The target was an ECF-subfamily RNA polymerase sigma-70 factor from Nocardioides.

Target sequence: MSPAVDESHVALVEALRQLPEAQRRALVLHHIADLSVHAVAAEVGVPEGTIKARLSRGRTALAVLLADPDDRPRGGLQEGASHA

Starting antibody Fv, with heavy (H:) and light (L:) chains each numbered sequentially: VH: QVQLQQSDAELVKPGASVKISCKASGYTFTDDDMHWAKQKPEQGLEWIGYILPDLGFTKYNEKFKGKATLTADKSSSTAYMQLNSLTSEDSAVYFCKREDNRHWGQGTTLTVSS VL: DIQMTQSPASLSVSVGETVTITCRASENIRGFLAWYQQKQGKSPQLLVYAANKLNDGVPSRFSGSGSGTQYSLKINSLQSEDFGSYYCQHDLTRPLTFGGGTRLEIK

Co-folded model of the target and the binder:
Amino acid sequence: MSPAVDESHVALVEALRQLPEAQRRALVLHHIADLSVHAVAAEVGVPEGTIKARLSRGRTALAVLLADPDDRPRGGLQEGASHA
Amino acid sequence: QVQLQQSDAELVKPGASVKISCKASGYTFTDDDMHWAKQKPEQGLEWIGYILPDLGFTKYNEKFKGKATLTADKSSSTAYMQLNSLTSEDSAVYFCKREDNRHWGQGTTLTVSS
Amino acid sequence: DIQMTQSPASLSVSVGETVTITCRASENIRGFLAWYQQKQGKSPQLLVYAANKLNDGVPSRFSGSGSGTQYSLKINSLQSEDFGSYYCQHDLTRPLTFGGGTRLEIK
């Protein structure tokens, strides 16, 4: 039983929703549904290199979105660009 | 040239803990999941779990929850596995490996002896 | 969890012979299967991925086949450097699991 899990779960889901659909899908299939990179590539219908790139970009974007807001300059998160 | 260099063999007593390292070079450490596996002499390999180095996210084989703790240090491109409450059943060779299955560390032999 | 059953556990053969090692998965793994060779004291080396694709640098005398739950590794015209242990591994989902291994001995 862990109440803190609900809060971090919500933050992760919200961060995932902000990603481009291709990156979100790759992350969900690989890290949540536990499919190997090979299996994700087959499921999505793209080369493995494309999946690895989507995972890399998606993980970088998640790292930014999940970072402590107090550690970021307020002007550095523009309304339209801060979520890319 | 990709290389995964693991720490030296360990000889430890039952009840102790050990931390095995896996230093990555020749690729961007945060691009791939890092996996760990256990191999007892003349037996098959068992998957322990993986860590996502850039986020610190981990997943474990249920058999190793509570036994193994995976961490990573992005600044040194090094993954770590800590094994706790060691018994003779933990004596094995431990490997790190990349998600791609092509690159494995050289193995770290752990001997737990009374 | 997906269980991998590998046979035989050991095999003693002569140089020049053809060897087949088999691996059965407890559920359909859709061809997401790897084969490794491991020399004593060394790490596993990838031979085959995706059931039938040869890893770069692996001699063409090695081949993989199979689908669904049944897979095989074949070594044609066995060479003396082929002795060692062989493992299958499914690569569909986590947890990853390995076959019990086959020790190949050269007479």
């Amino acid at each position: 039983m862990s109440p803190a899990v609900d809060e971090s779960h919500v933050a992760l889901v919200e961060a995932l929703r902000q990603l481009p659909e291709a990156q979100r899908r790759a992350l969900v299939l690989h890290h949540i549904a536990d499919l190997s990179v090979h299996a994700v590539a087959a499921e999505v219908g793209v080369p493995e290199g494309t999946i690895k790139a989507r995972l890399s970009r998606g993980r970088t974007a998640l790292a930014v979105l999940l970072a402590d807001p107090d550690d970021r300059p307020r002007g550095g998160l523009q309304e339209g660009a801060s979520h890319a | 040239q990709v290389q995964l260099q693991q720490s030296d063999a360990e000889l430890v007593k039952p009840g102790a803990s050990v931390k095995i390292s896996c230093k990555a070079s020749g690729y961007t450490f945060t691009d791939d999941d890092m996996h760990w596996a256990k191999q007892k002499p003349e037996q098959g390999l068992e998957w322990i779990g993986y860590i996502l180095p850039d986020l610190g996210f981990t997943k474990y084989n249920e058999k190793f929850k509570g036994k193994a703790t995976l961490t990573a240090d992005k600044s040194s491109s090094t993954a770590y596995m800590q094994l706790n409450s060691l018994t003779s059943e933990d004596s094995a060779v431990y490997f790190c490996k990349r998600e791609d299955n092509r690159h494995w560390g050289q193995g770290t032999t752990l001997t737990v002896s009374s | 969890d997906i269980q991998m059953t590998q046979s035989p556990a050991s095999l003693s053969v002569s140089v020049g012979e053809t060897v087949t090692i088999t691996c059965r998965a407890s559920e359909n793994i859709r061809g997401f299967l790897a084969w490794y060779q491991q020399k004593q004291g060394k790490s596993p080396q990838l031979l085959v991925y995706a059931a039938n694709k040869l890893n770069d640098g692996v001699p063409s005398r090695f081949s993989g086949s199979g689908s669904g739950t049944q897979y095989s590794l074949k070594i044609n015209s066995l060479q003396s450097e082929d002795f060692g242990s062989y493992y299958c591994q499914h690569d569909l989902t986590r947890p990853l699991t390995f076959g019990g291994g086959t020790r190949l001995e050269i007479k």

All structures and binding outcomes here were predicted by computation, and none was checked by experiment.

## Design 1: H:L52V and L:L92F

H:Leu52, in CDR-H2, lay against target His31 and Arg59 (residues without a chain prefix are the target's throughout). L:Leu92, in CDR-L3, shared a backbone hydrogen bond with Ser36. With both edits, predicted binding was essentially unchanged, and the starting design remained the running best.

The valine reached only Arg59. The phenylalanine kept the bonding to Ser36 and added packing on Leu35 and Ala39, but L:Arg94 lost its hydrogen bond to the His30 backbone. Gains and losses may have cancelled.

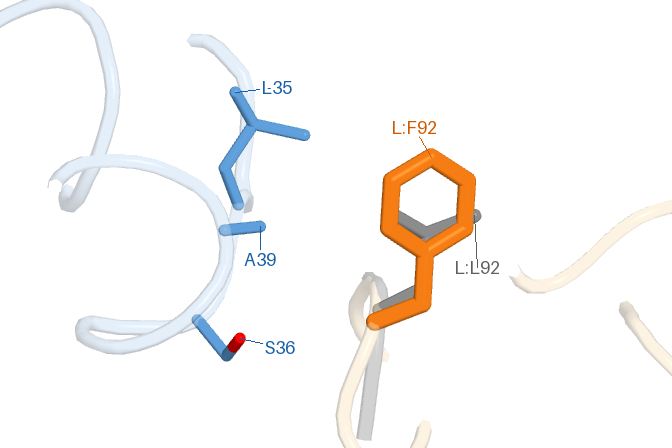
L:L92F beside Leu35, Ser36 and Ala39, with the old side chain gray, the new one orange and target residues blue. Dashes in these pictures mark polar contacts in a single prediction; a bond that most other predictions lack is treated as absent in the text.

## Design 2: H:L52A and L:T93S

These edits shortened H:Leu52, against His31 and Arg59, and L:Thr93, which rested on Asp34 and Leu35 in a target loop. The design ranked higher and became the running best.

H:Ala52 retained contact with Arg59, and L:Ser93 with Leu35. Elsewhere, L:Asp91 gained packing on His38 while H:Lys59 lost its packing on Asp34. Smaller side chains may have let the loops settle more comfortably, though neither edit was tested alone.

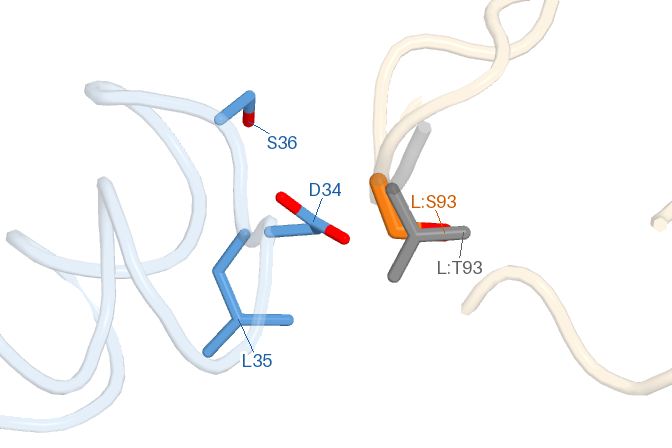
L:T93S with Asp34, Leu35 and Ser36.

## Design 3: L:D91Q and L:R94H

L:Asp91 touched and hydrogen-bonded to His38, and its backbone bonded to Ser36. L:Arg94 lay along Asp34 and Ser36, pairing backbone to backbone with Asp34. Replacing both improved predicted binding, and the edits were carried forward.

The glutamine preserved the aspartate's contacts, while the histidine kept the backbone pairing and added a hydrogen bond to the Asp34 backbone. In the heavy chain, H:Tyr50 shifted toward His30, replacing H:Asp33 as its hydrogen-bond partner, and H:Phe57 took over packing on Arg59 from H:Asp54. Largely neutral polar groups may have suited the target loop, but the gain belonged to the pair.

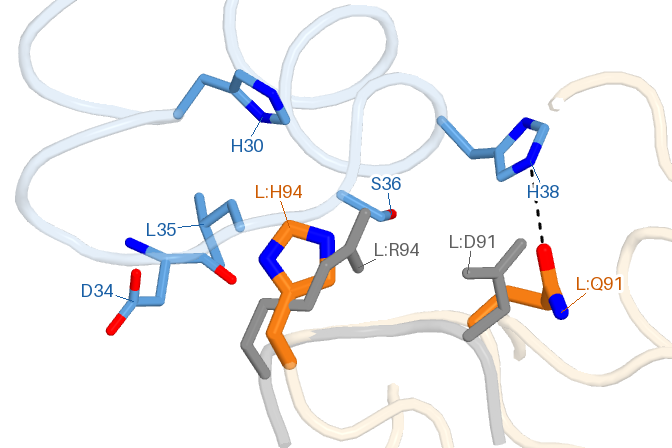
L:D91Q and L:R94H with His30, Asp34, Leu35, Ser36 and His38.

## Design 4: H:A52Y and H:D54Y

H:Ala52 now only grazed Arg59, while H:Asp54 formed a salt bridge with it. With tyrosine at both positions, the design ranked far lower and was dropped.

H:Tyr52 packed on Arg59 and H:Tyr54 on Thr60. The salt bridge passed to H:Asp33, and H:Tyr50 lost its packing on His30. Two large rings so close together may have crowded CDR-H2 against the target helix.

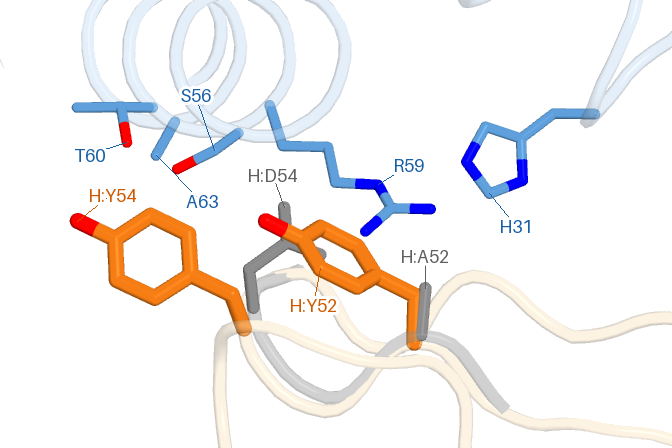
H:A52Y and H:D54Y with His31, Ser56, Arg59, Thr60 and Ala63, the old binder superimposed on the new pose.

## Design 5: H:G56S and L:S93R

H:Gly56 had no consistent contact with the target, and L:Ser93 touched Leu35. The edited design came out behind in the prediction, leaving design 3 as the running best.

The new serine also stayed clear of the target, the arginine still touched Leu35, and the heavy chain even gained contacts with His30, Arg59 and Ala63. The contacts did not explain the decline. Losing glycine's backbone freedom or placing a charge beside leucine could have contributed.

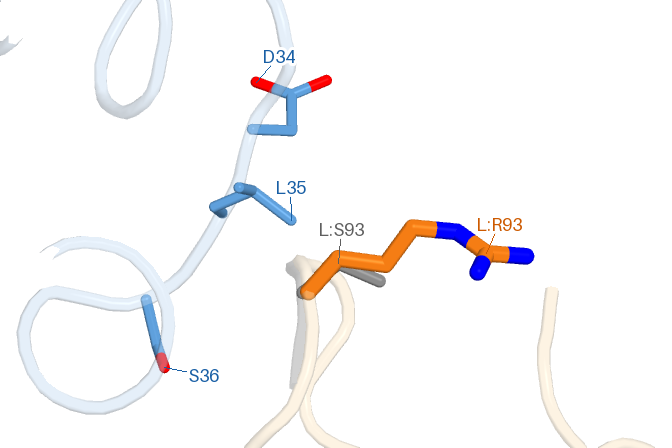
L:S93R with Asp34, Leu35 and Ser36.

## Design 6: L:F32L

The ring of L:Phe32, in CDR-L1, covered His38, Ala39 and Ala42 on a target helix. Leucine left predicted binding about level, and the edit was not kept.

L:Leu32 reached only Ala39. A smaller hydrophobic side chain was apparently enough here, suggesting that the ring's wider coverage added little.

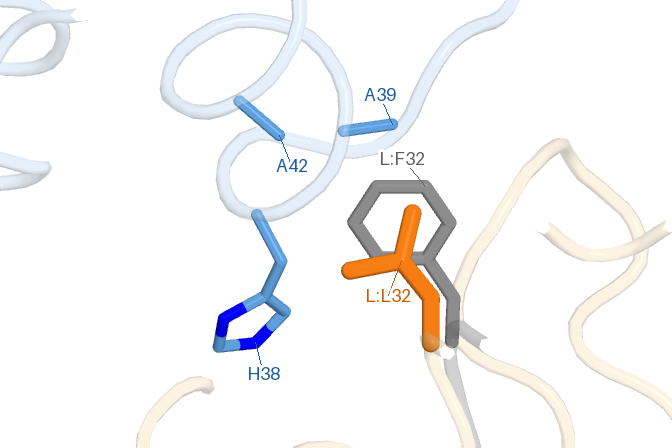
L:F32L with His38, Ala39 and Ala42.

## Design 7: H:D54M

This edit exchanged H:Asp54, a salt-bridge partner of Arg59, for an uncharged, flexible side chain. The design came out ahead in the prediction and became the running best.

Methionine stretched along Arg59, Thr60 and Ala63. H:Asp31 gained hydrogen bonds to Ser56 and Arg59, and H:Asp33 regained His30, while H:Tyr50 released His30 and H:Phe57 left Arg59. Arginine's stem, threonine's methyl group and alanine together offer a nonpolar surface, and covering it was probably worth more than the old salt bridge. H:Asp33 supplied a countercharge for Arg59 in this design.

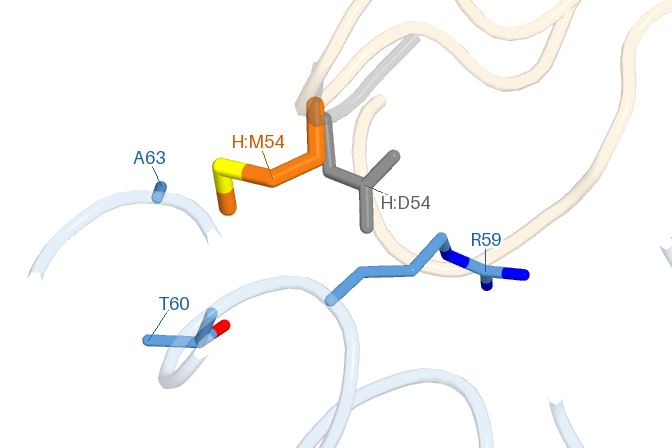
H:D54M with Arg59, Thr60 and Ala63, the old binder superimposed on the new pose.

## Design 8: H:D33R and L:F32Y

H:Asp33, in CDR-H1, hydrogen-bonded to His30 and formed a salt bridge with Arg59. L:Phe32 lay over His38, Ala39 and Ala42. Predicted binding was greatly reduced by the pair of edits, and both were discarded.

The complex could not be modelled reliably, so no new contacts could be assigned. Repulsion between H:Arg33 and Arg59 was a plausible cause, although the tyrosine may also have played a part.

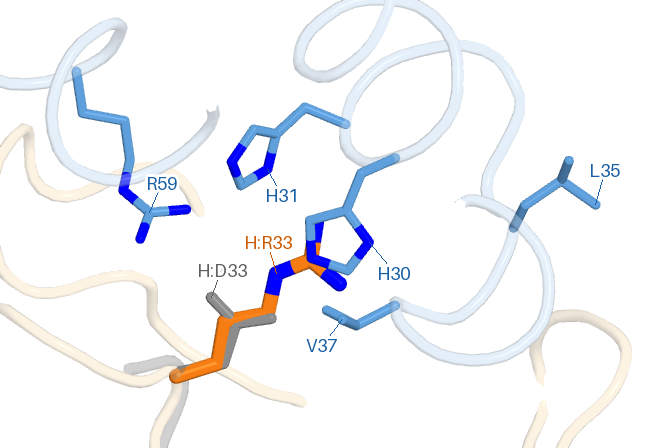
H:D33R with His30, His31, Leu35, Val37 and Arg59, the variant superimposed on the earlier design's pose.

## Design 9: H:K59P and L:S93L

H:Lys59 lay against Asp34 and paired with its charge, while L:Ser93 touched neighboring Leu35. This design ranked worse than the running best and was set aside.

Proline made no lasting target contact, leucine still touched only Leu35, and H:Phe57 slipped off Leu62. The missing salt bridge or proline's constraint on the backbone could account for the decline, but the leucine's effect could not be separated.

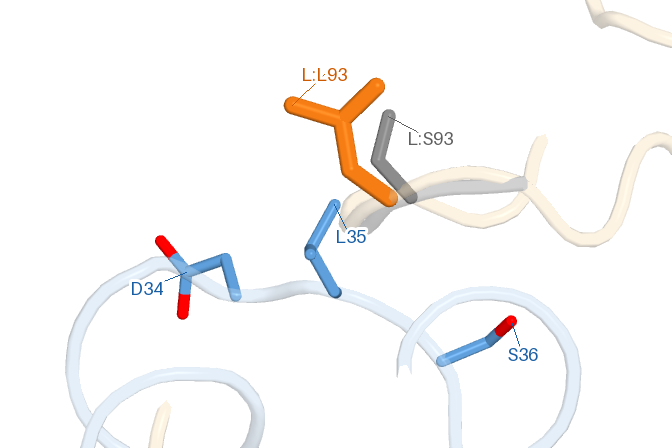
L:S93L with Asp34, Leu35 and Ser36.

## Design 10: H:D33A

Here the only change was to remove the carboxylate of H:Asp33, which engaged His30 and Arg59. The design fell far behind in the prediction, so the aspartate stayed.

Alanine had no stable contact with the target, and new packing of H:Glu99 on Val37 did not compensate. This single edit showed that the position mattered, most likely because one small acidic group linked two separate target helices.

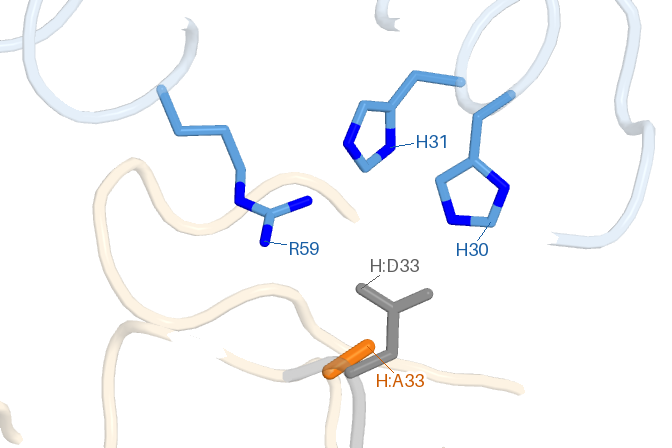
H:D33A with His30, His31 and Arg59.

## Design 11: H:M54S

H:Met54 spanned Arg59, Thr60 and Ala63. Serine in its place reduced predicted binding and was not retained.

H:Ser54 hydrogen-bonded to Arg59 but gave up the packing. H:Phe57 also lost Leu62, while H:Lys59 gained a hydrogen bond to the His31 backbone. Like aspartate, serine made a polar link to Arg59 yet trailed methionine, supporting the inference that nonpolar coverage counted for more here.

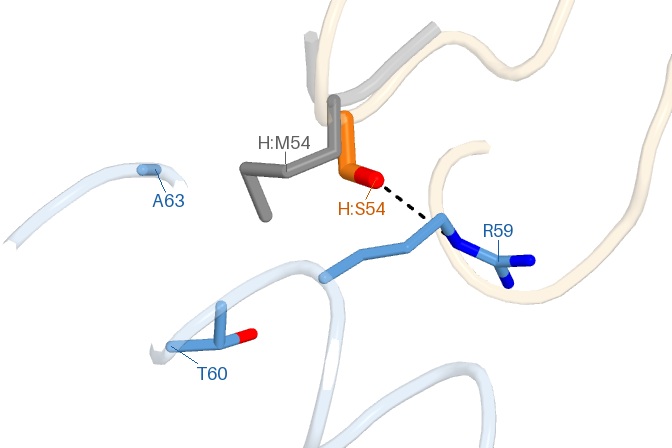
H:M54S with Arg59, Thr60 and Ala63.

## Design 12: H:T30Y and H:E99F

H:Thr30 only brushed Arg59, and H:Glu99, in CDR-H3, was in marginal contact with Val37, His38 and Lys52. With aromatic residues at both positions, the design ranked lower, and neither edit was kept.

The tyrosine remained peripheral. The phenylalanine packed on Val37, His38 and Lys52 and bonded to His38 through its backbone, while H:Met54 lost Thr60. Removing a negative charge near Lys52, or nudging the pose, may have outweighed the added packing.

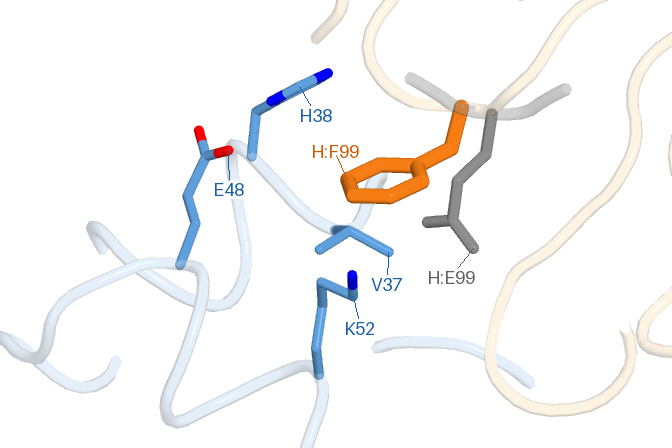
H:E99F with Val37, His38, Glu48 and Lys52.

## Design 13: H:D33G and L:S93R

These edits replaced H:Asp33, the partner of His30 and Arg59, and L:Ser93, next to Leu35. Predicted binding was reduced, and design 7 remained the running best.

Glycine made no steady contact, arginine stayed on Leu35, and H:Glu99 gained packing on Val37. Loss of the carboxylate was again a likely cause, though L:S93R had also appeared in a lower-ranked design. The contacts did not reveal why the decline was milder than with H:D33A.

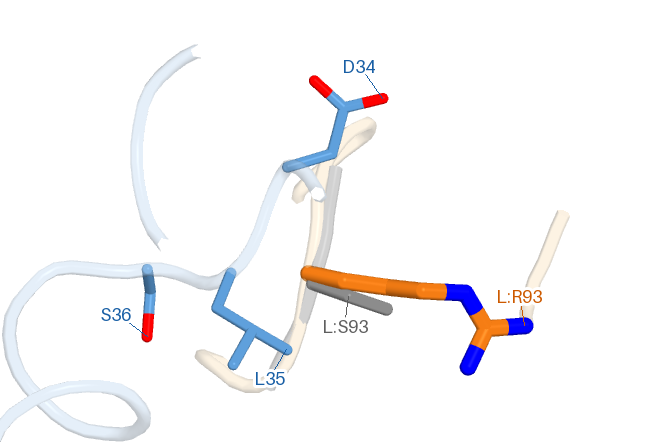
L:S93R with Asp34, Leu35 and Ser36.

## Design 14: H:L55N and H:F57N

In CDR-H2, H:Leu55 rested on Leu62 and Ala63, and H:Phe57 on His31 and Leu62. Changing both to asparagine made the design rank far worse, and it was dropped.

No dependable binding pose emerged. Small polar amides would cover the hydrophobic patch around Leu62 poorly, so the original pair probably served as an anchor. Their individual contributions remained unknown.

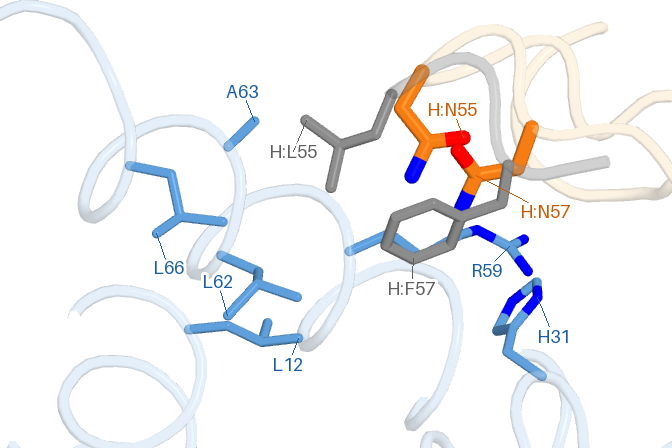
H:L55N and H:F57N with Leu12, His31, Arg59, Leu62, Ala63 and Leu66.

## Design 15: H:D31Q and L:F32Y

H:Asp31 hydrogen-bonded to Ser56 and, through its backbone, to Arg59. L:Phe32 covered His38, Ala39 and Ala42. The design came out behind in the prediction, and neither edit went forward.

Glutamine kept the backbone bond but lost Ser56, whereas tyrosine reproduced the phenylalanine's contacts. That made the lost hydrogen bond the more visible explanation, without excluding a cost from the tyrosine hydroxyl.

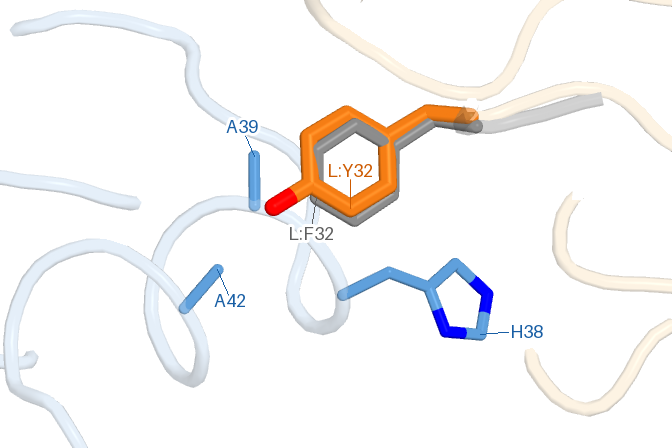
L:F32Y with His38, Ala39 and Ala42.

## Design 16: H:Y50F

H:Tyr50 lay against His31 and hydrogen-bonded to it. Removing its hydroxyl left predicted binding roughly unchanged, and the running best kept tyrosine.

Phenylalanine lost the hydrogen bond but packed on both His30 and His31. The hydroxyl seemed dispensable, perhaps because broader ring contact made up for it.

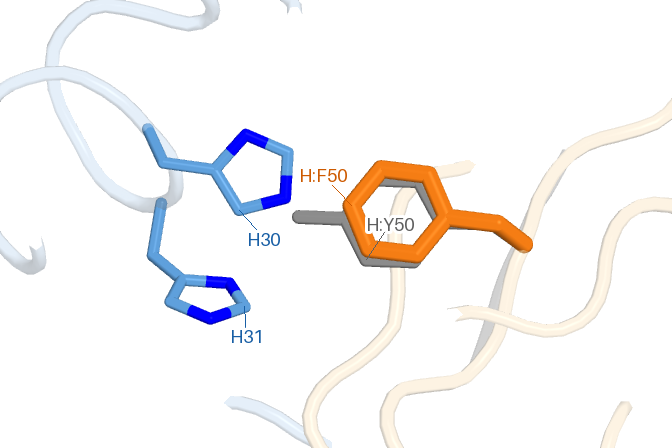
H:Y50F with His30 and His31.

## Design 17: L:F32W and L:H94Y

L:Phe32 sat over His38, Ala39 and Ala42, while L:His94 packed on Asp34 and hydrogen-bonded to its backbone. With larger rings at both positions, the design ranked lower and was set aside.

Tryptophan touched only His38. Tyrosine spread across His30, Asp34, Leu35 and Ser36 and kept the backbone pairing, but lost histidine's additional hydrogen bond. L:Ser93 also left Leu35. Either ring may have been too bulky for the existing fit.

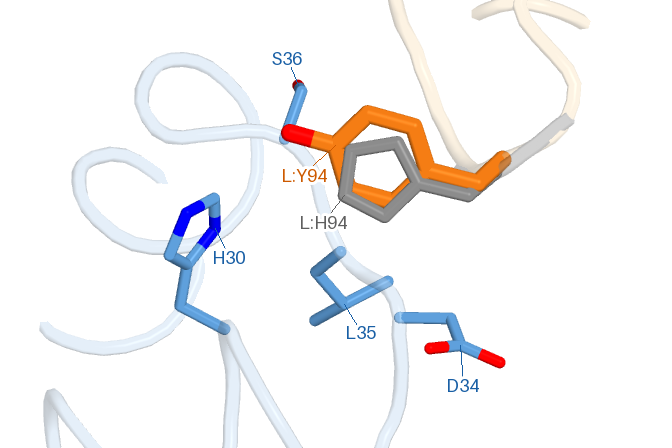
L:H94Y with His30, Asp34, Leu35 and Ser36.

## The overall best design

Design 7 finished as the best, carrying H:L52A, H:D54M, L:D91Q, L:T93S and L:R94H. It ranked far higher than the starting antibody, and its interface was predicted with confidence.

Final sequence: VH: QVQLQQSDAELVKPGASVKISCKASGYTFTDDDMHWAKQKPEQGLEWIGYIAPMLGFTKYNEKFKGKATLTADKSSSTAYMQLNSLTSEDSAVYFCKREDNRHWGQGTTLTVSS VL: DIQMTQSPASLSVSVGETVTITCRASENIRGFLAWYQQKQGKSPQLLVYAANKLNDGVPSRFSGSGSGTQYSLKINSLQSEDFGSYYCQHQLSHPLTFGGGTRLEIK

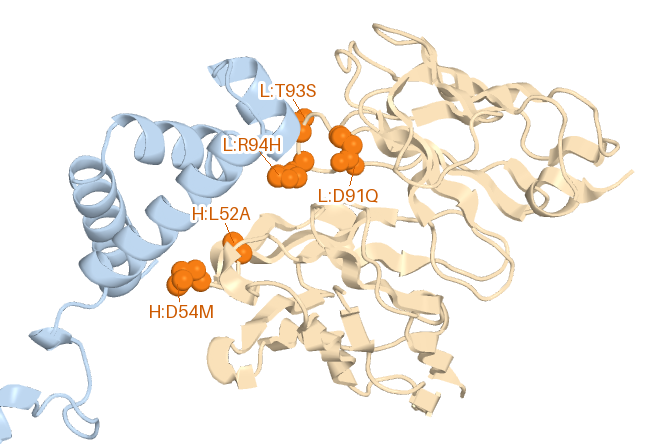
The whole final complex, with the target pale blue, the binder pale orange and side chains that differ from the start as orange spheres.

## What the predictions favored

On the heavy chain, the predictions favored aspartate at H:33 to engage His30 and Arg59, with flexible, nonpolar methionine at H:54 along Arg59, Thr60 and Ala63. Single edits supported both choices. Paired edits suggested keeping hydrophobic H:Leu55 and H:Phe57 over Leu62, H:Lys59 opposite Asp34, H:Asp31 beside Ser56 and a small residue at H:52. Either tyrosine or phenylalanine served at H:50.

On the light chain, the favored CDR-L3 followed the target from Asp34 to His38, combining backbone hydrogen bonds with polar L:Gln91, small L:Ser93 and L:His94, although none of these side chains was tested alone. Phenylalanine and leucine were about equally acceptable at L:32, over Ala39.

The predictions argued most clearly against removing the acid at H:33, making H:55 and H:57 both polar, or putting tyrosines at both H:52 and H:54. Short polar residues at H:54 trailed methionine, and every design with a large residue at L:93 fell behind, though always alongside another edit. Added bulk or contact alone was a poor guide to predicted binding, which appeared to depend more on matching each side chain to the surface it faced.